The target is a SnoaL-like domain-containing protein from Bacteroidota. Its binding site is a largely nonpolar surface of helices, strands and loops, rich in methionine and bordered by charged residues.

Target sequence: MDHQKFAQTWVNVWNSHHLEDILSHYADDIEIITPMIAMATGGRESSLKGKEAVREYWRKALDKFPDLHFDLIHSTAGVDSIALFYKSIMDKHAVEVMFFNEDGKISRMYAHYD

Starting minibinder, 63 residues: LFGWNKISPEEKERAIKYVSKKTGKSEESIREYIKETLKELRAKGGYTDSQIVYMALFHIIMN

Co-folded model of the target and the binder:
Amino acid sequence: MDHQKFAQTWVNVWNSHHLEDILSHYADDIEIITPMIAMATGGRESSLKGKEAVREYWRKALDKFPDLHFDLIHSTAGVDSIALFYKSIMDKHAVEVMFFNEDGKISRMYAHYD
Amino acid sequence: LFGWNKISPEEKERAIKYVSKKTGKSEESIREYIKETLKELRAKGGYTDSQIVYMALFHIIMN
Repeated sequence: MDHQKFAQTWVNVWNSHHLEDILSHYADDIEIITPMIAMATGGRESSLKGKEAVREYWRKALDKFPDLHFDLIHSTAGVDSIALFYKSIMDKHAVEVMFFNEDGKISRMYAHYD
Repeated sequence: LFGWNKISPEEKERAIKYVSKKTGKSEESIREYIKETLKELRAKGGYTDSQIVYMALFHIIMN
């Protein structure tokens, strides 16, 4: 896989705001791990599992952030994985670490923020 | 390597103004929520102050 090409594709699809195009890169059993959802559960959960739960979360996020625009800064390759460094909403620097399954879909993703 | 793991006072103020404009909440109420969130999440550990500020601001917008 060309990891730099994938990183740019991922940022571009998020900047399109087309939720189903975003989700097409993810496995049905996707788990996302992010501090950004911990507040909603009083710290009980920092992850969402399953494409339907993730769809609902991202639909709300796209609705609340119609001005969402990510800027890719850098990416690096790992074992069946990629780390993307990018500027996120509210100018926050973020790193996404994504792991791919055998079908080339993201099956696990960890969000990191400054 | 880089100073990206800190939030400068200027960045914090810019983000507070953005959230105030987007939500209609006063900057004062947003600052109070940030202060409360800092107190709560520092006690749990595992987050930097910069992360907590970002988490609080994001939560205000989402809810």

Target residues are always labelled as such; all others belong to the binder. Each mutant is made from the baseline, the best design so far, and compared with it. However plausible they look, the structures and binding effects here are computed, not measured.

Problem: How does Y18V alter the way the binder recognises the target?

Solution: Predicted recognition worsens. In helix 1, Y18 rests against target F65, D67 and M90 and hydrogen-bonds to that aspartate. Valine keeps no steady contact, probably because it is too short, and K22 loses its salt bridge to target D67.

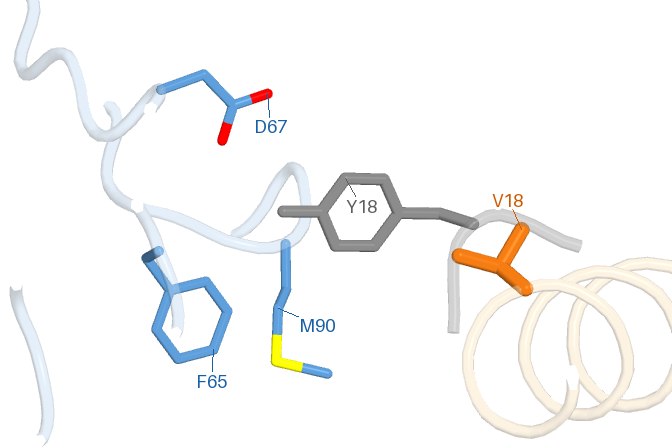
Y18V, with the old side chain gray, the new one orange, and target F65, D67 and M90 blue. Here and below, any dashes link polar atoms that lie close in one sampled model; a bond that most other predictions lack is treated as absent in the text.

Problem: Should L41S with F58H go into affinity maturation?

Solution: No; the pair is predicted to undermine binding severely, leaving no reliable bound arrangement. L41 in helix 2 only grazes target M39, but F58 in helix 3 nestles among target M36, Y57, F65 and I89. Polar histidine may suit that greasy patch poorly, though the two effects cannot be separated.

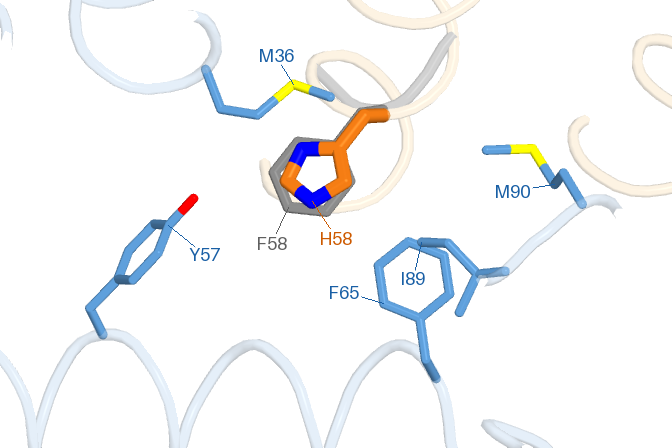
F58H beside target M36, Y57, F65, I89 and M90.

Problem: Is complex formation favoured or disfavoured by V19E, Y33M and S50Q together?

Solution: Strongly disfavoured in the prediction, which cannot place the binder with confidence. In the baseline, V19 brushes target M90, Y33 meets target M39, and S50 in helix 3 hydrogen-bonds to target K92 and the backbone of target D114. A longer glutamine could disrupt those bonds, but any of the three mutations may contribute.

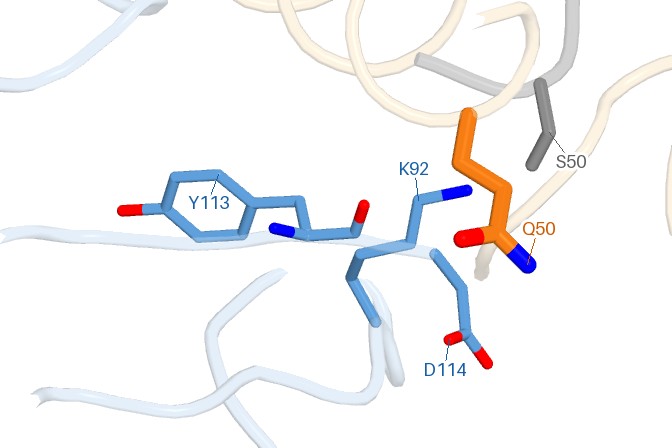
S50Q overlaid on the baseline pose, with target K92, Y113 and D114.

Problem: What is the net effect on binding of Y18N with I61F?

Solution: A large predicted loss, with no dependable pose. Asparagine removes the ring that reaches target F65, D67 and M90. In helix 3, phenylalanine may crowd the spot where I61 fits against target K64, F65 and M90. Neither can be blamed alone.

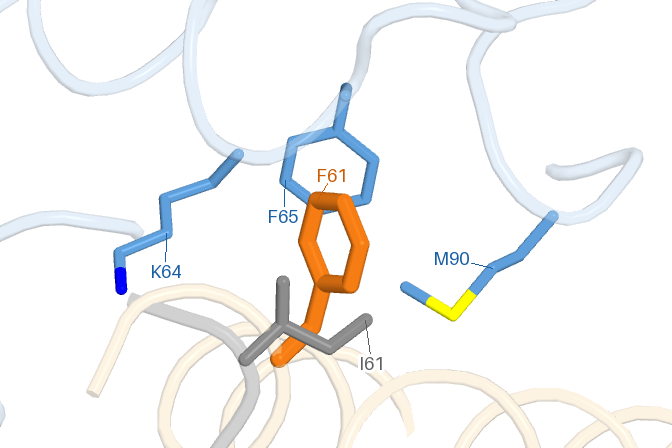
I61F overlaid on the baseline pose, with target K64, F65 and M90.

Problem: How does M55Q alter recognition of the target?

Solution: Predicted recognition improves, and this mutant becomes the baseline. In helix 3, M55 lies against target P35, M36 and M39; glutamine, similar in length but polar, keeps the two methionine contacts. L41 and Y47 take over from Y33, T37 and H59 against target M39. These exchanges do not clearly explain the gain.

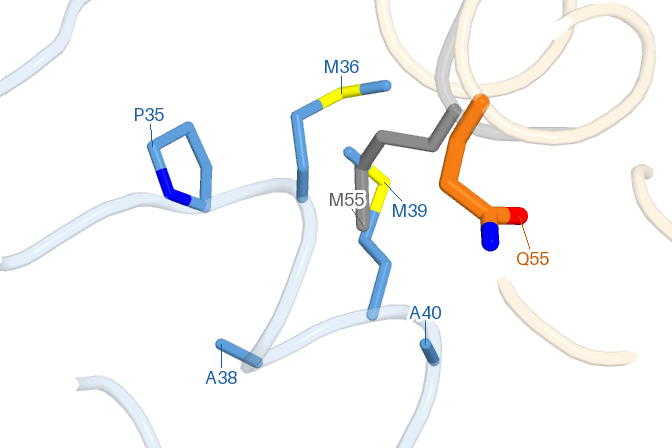
M55Q beside target P35, M36, A38, M39 and A40.

Problem: Does I52Y belong in an affinity-maturation round?

Solution: No; it is expected to weaken binding greatly. I52 in helix 3 only skims target M39, and tyrosine finds no lasting contact. The binder shifts, Y18 parts from target D67, and R14 loses a salt bridge to target D91, although E11 gains one to target K92. The bulky ring may disturb how the helices sit.

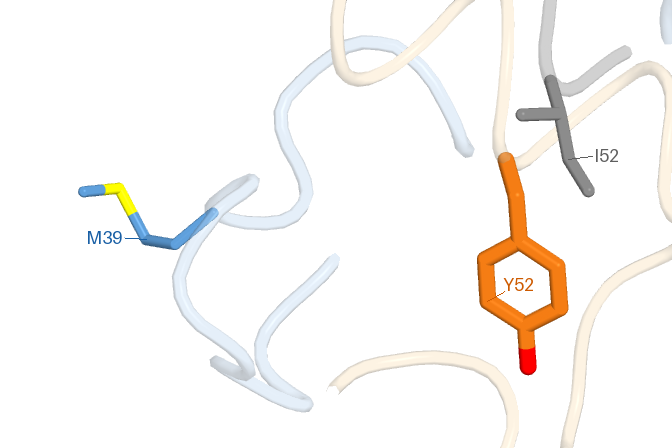
I52Y beside target M39.

Problem: Does Q55K favour or disfavour complex formation?

Solution: Formation is predicted to be strongly disfavoured, and no trustworthy pose emerges. Q55 sits against target M36 and M39, which plausibly accept a neutral amide but offer nothing to balance lysine's charge.

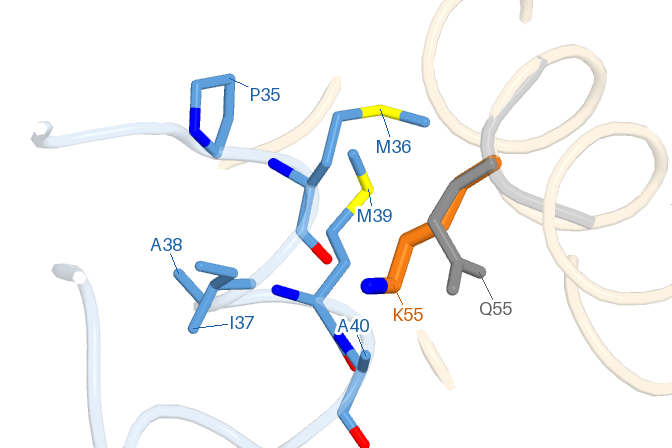
Q55K overlaid on the baseline pose, with target residues P35 through A40.

Problem: What is the net effect of giving the baseline Q55I?

Solution: A net loss in predicted binding. Isoleucine keeps target M39 but trades target M36 for target G42. The binder moves, bringing F2 onto target F65 and I89 while Y18 leaves target D67. Since methionine and glutamine both fare better, this position seems to prefer an unbranched, uncharged chain.

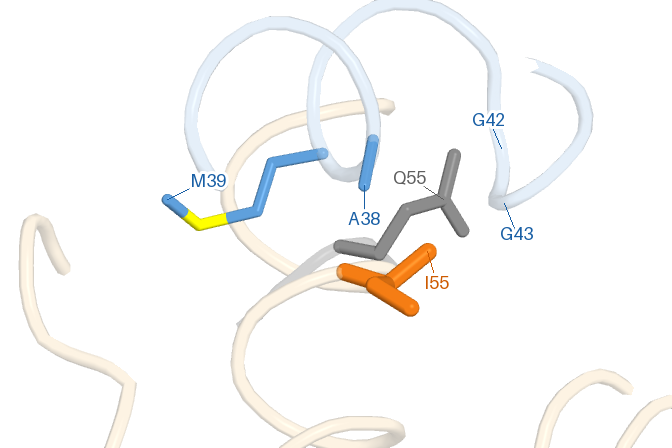
Q55I, with the old binder overlaid on the new pose, beside target A38, M39, G42 and G43.

Problem: How do I52A and F58I together change recognition?

Solution: Modelled recognition worsens sharply. Position 52 still just brushes target M39. I58 keeps target M36 and F65 but exchanges target I89 for target M90, and R14 loses its salt bridge to target D91. Isoleucine may fill the patch less well than a ring, though alanine could also loosen the binder's own packing.

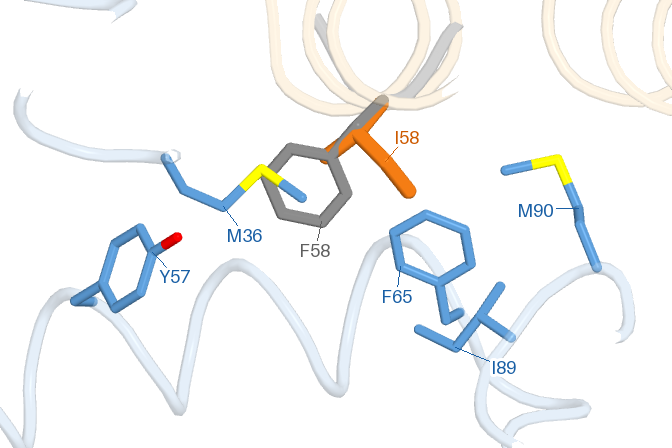
F58I beside target M36, Y57, F65, I89 and M90.

Problem: Should Q51F be taken into affinity maturation?

Solution: No; computed binding falls steeply. Q51 in helix 3 hydrogen-bonds to the backbone of target Y113. Phenylalanine instead leans on target P35 and Y113, the pose shifts, and the links to target D67 and D91 break. The hydrogen bond probably helps align the binder in a way that nonpolar contact cannot.

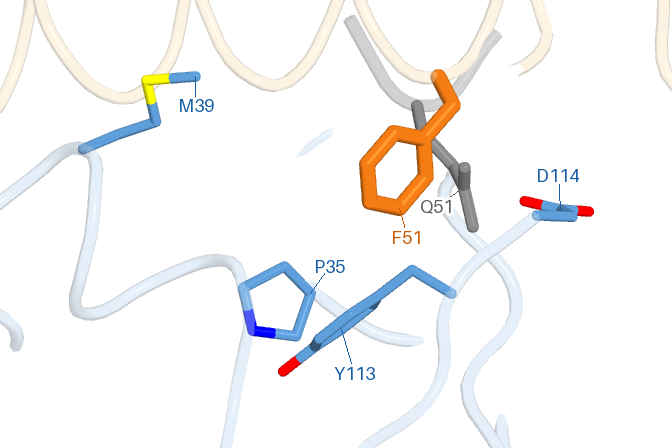
Q51F beside target P35, M39, Y113 and D114.

Problem: Is complex formation favoured or disfavoured by Y47F with Y54F?

Solution: Favoured, by prediction, and both join the baseline. In the loop before helix 3, F47 keeps target M39 and adds target A38. Within that helix, F54 gives up a hydrogen bond to the backbone of target I89 but still touches target M36, I89, M90, K92 and Y113. Shedding hydroxyls may make the rings easier to bury, though their separate contributions are unknown.

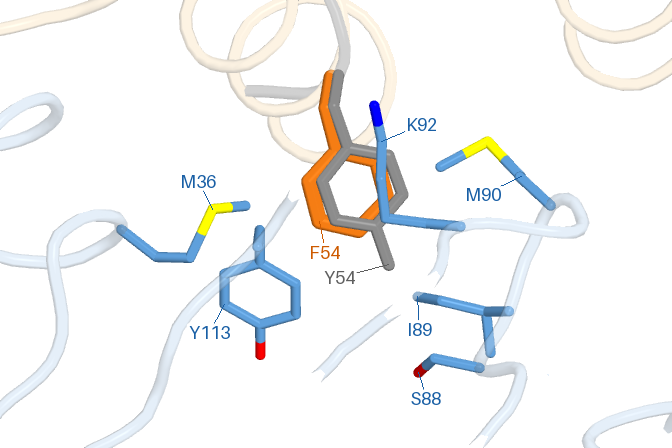
Y54F beside target M36, S88, I89, M90, K92 and Y113.

Problem: What is the net effect of H59Q on binding?

Solution: Essentially none is predicted, so the baseline stays. H59 in helix 3 has no steady partner on the target, and glutamine only grazes target A40, consistent with a peripheral position.

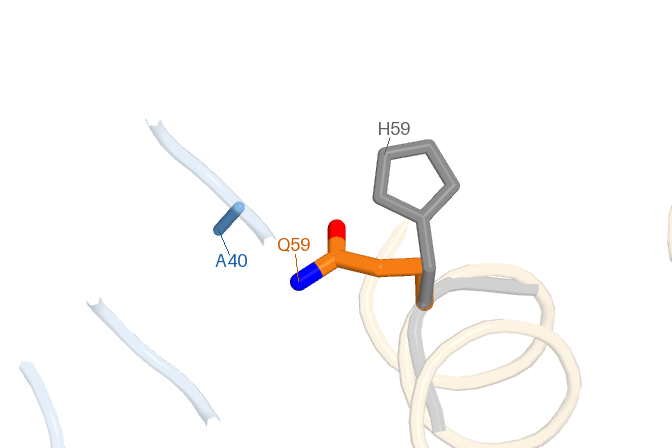
H59Q beside target A40.

Problem: How do A15L, K44M and H59Q together alter recognition?

Solution: Predicted recognition improves, and all three are carried forward. In helix 1, L15 reaches target M90, where alanine made no steady contact. In helix 2, M44 lies against target G42 as lysine did, but without the charge. Q59 again skims target A40. As H59Q alone is neutral, the gain probably comes from one or both of the new nonpolar side chains.

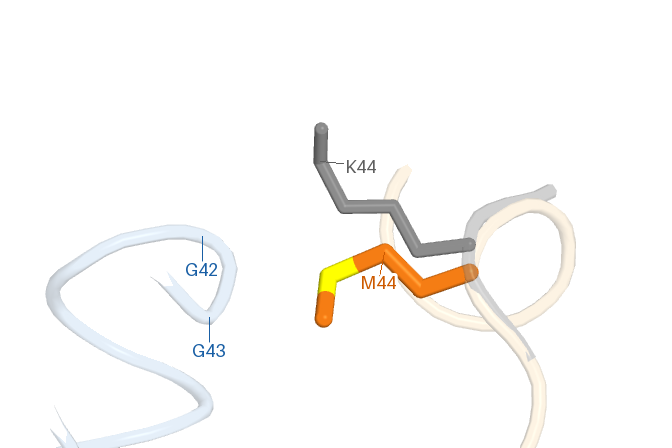
K44M beside target G42 and G43.

Problem: Should the combination F47S, Q51R and F58I go into affinity maturation?

Solution: No; it is predicted to damage binding badly, and the binder's placement becomes uncertain. It removes the F47 ring from target A38 and M39 and the F58 ring from target M36, Y57, F65 and I89, while replacing the glutamine bonded to target Y113. Any of these changes could matter.

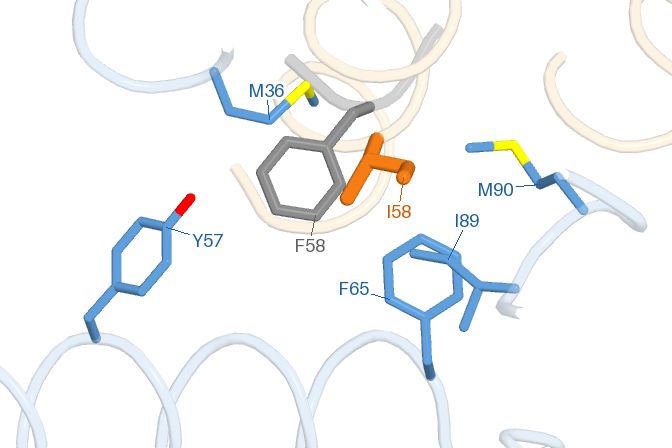
F58I overlaid on the baseline pose, with target M36, Y57, F65, I89 and M90.

Problem: Do V19Y, F47A and I61L together favour or disfavour the complex?

Solution: They strongly disfavour it in the prediction, with no convincing pose. Tyrosine adds bulk where V19 brushes target M90, alanine removes the ring covering target A38 and M39, and leucine reshapes the side chain against target K64 and F65. The cause cannot be narrowed to one mutation.

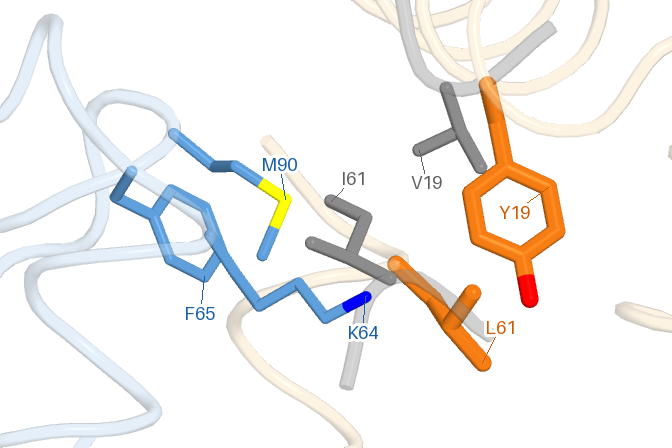
I61L and V19Y overlaid on the baseline pose, with target K64, F65 and M90.

Problem: What is the net effect of combining F54Q, Q55I and I61Y?

Solution: A large loss in expected binding, without a reliable complex to inspect. F54Q removes a ring spanning target M36, I89, M90, K92 and Y113. Q55I, beside target M36 and M39, is unfavourable alone on an earlier baseline, and Y61 may crowd target K64 and F65.

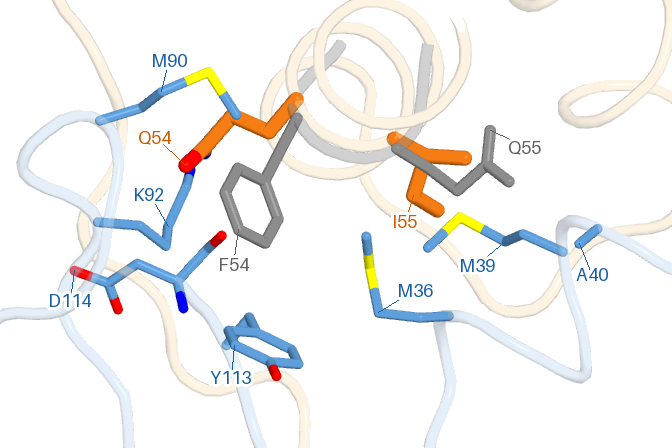
F54Q and Q55I overlaid on the baseline pose, with target residues including M36, M39, M90, K92 and Y113.

Problem: How does F54Q alone alter recognition?

Solution: Predicted recognition worsens greatly. Glutamine retains target K92 but loses target M36, I89, M90 and Y113. L15 and Y18 also leave target M90, and a new hydrogen bond from Q55 to the backbone of target M36 does not compensate. The ring appears to anchor the surrounding nonpolar contacts.

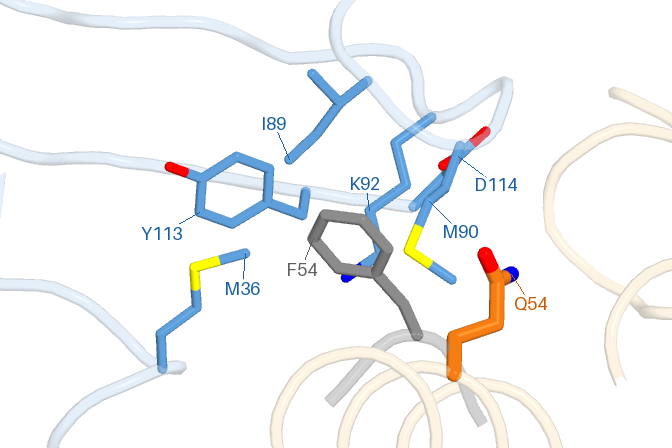
F54Q beside target M36, I89, M90, K92, Y113 and D114.

Problem: Should Q59I, M62Q and N63T enter affinity maturation together?

Solution: No; modelled binding is far poorer, with no well-defined pose. Q59 and the terminal N63 only skim target A40 and K64, respectively. M62, at the end of helix 3, lies against target K60, A61 and K64, so its replacement is a plausible but unproven cause.

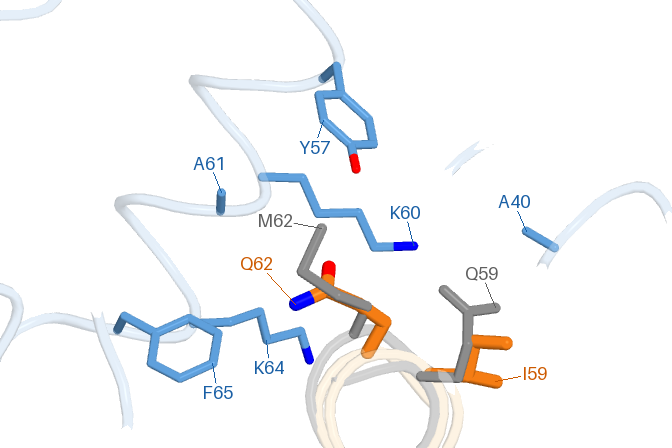
M62Q and Q59I overlaid on the baseline pose, with target A40, Y57, K60, A61, K64 and F65.

The best design overall carries A15L, K44M, Y47F, Y54F, M55Q and H59Q. Its interface is modelled with confidence, and it is predicted to bind far better than the starting design.

Final sequence: LFGWNKISPEEKERLIKYVSKKTGKSEESIREYIKETLKELRAMGGFTDSQIVFQALFQIIMN

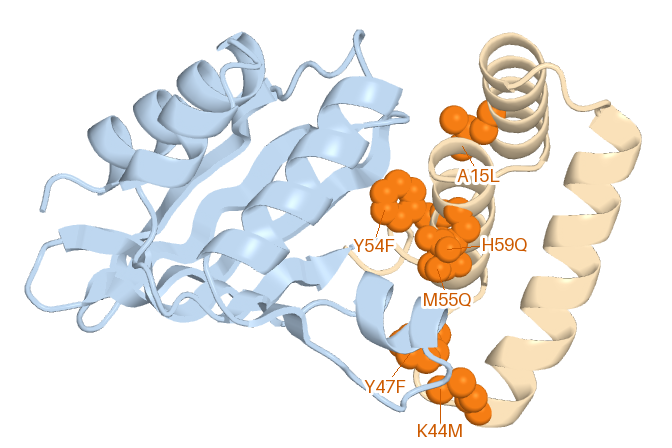
The final complex, with the target pale blue, the binder pale orange, and side chains that differ from the start as orange spheres.

Against this target, the predictions favour a helix 3 with phenylalanines at 54 and 58, covering the nonpolar surface around target M36, F65, I89 and M90. The evidence is direct at 54, whereas support for F58, I61 and M62 comes from contacts and combined mutations. Around this core, the favoured design places nonpolar L15, M44 and F47 against target M90, G42 and M39, respectively.

The predictions also favour well-placed polar groups: Y18 and K22 at target D67, S50 at target K92 and D114, Q51 at the backbone of target Y113, and a neutral, flexible glutamine at 55. They argue against a small side chain at 18, a phenyl ring in place of the amide at 51, a bulky ring at 52, positive charge or branching at 55, and giving up the rings at 54 and, less certainly, 47 and 58.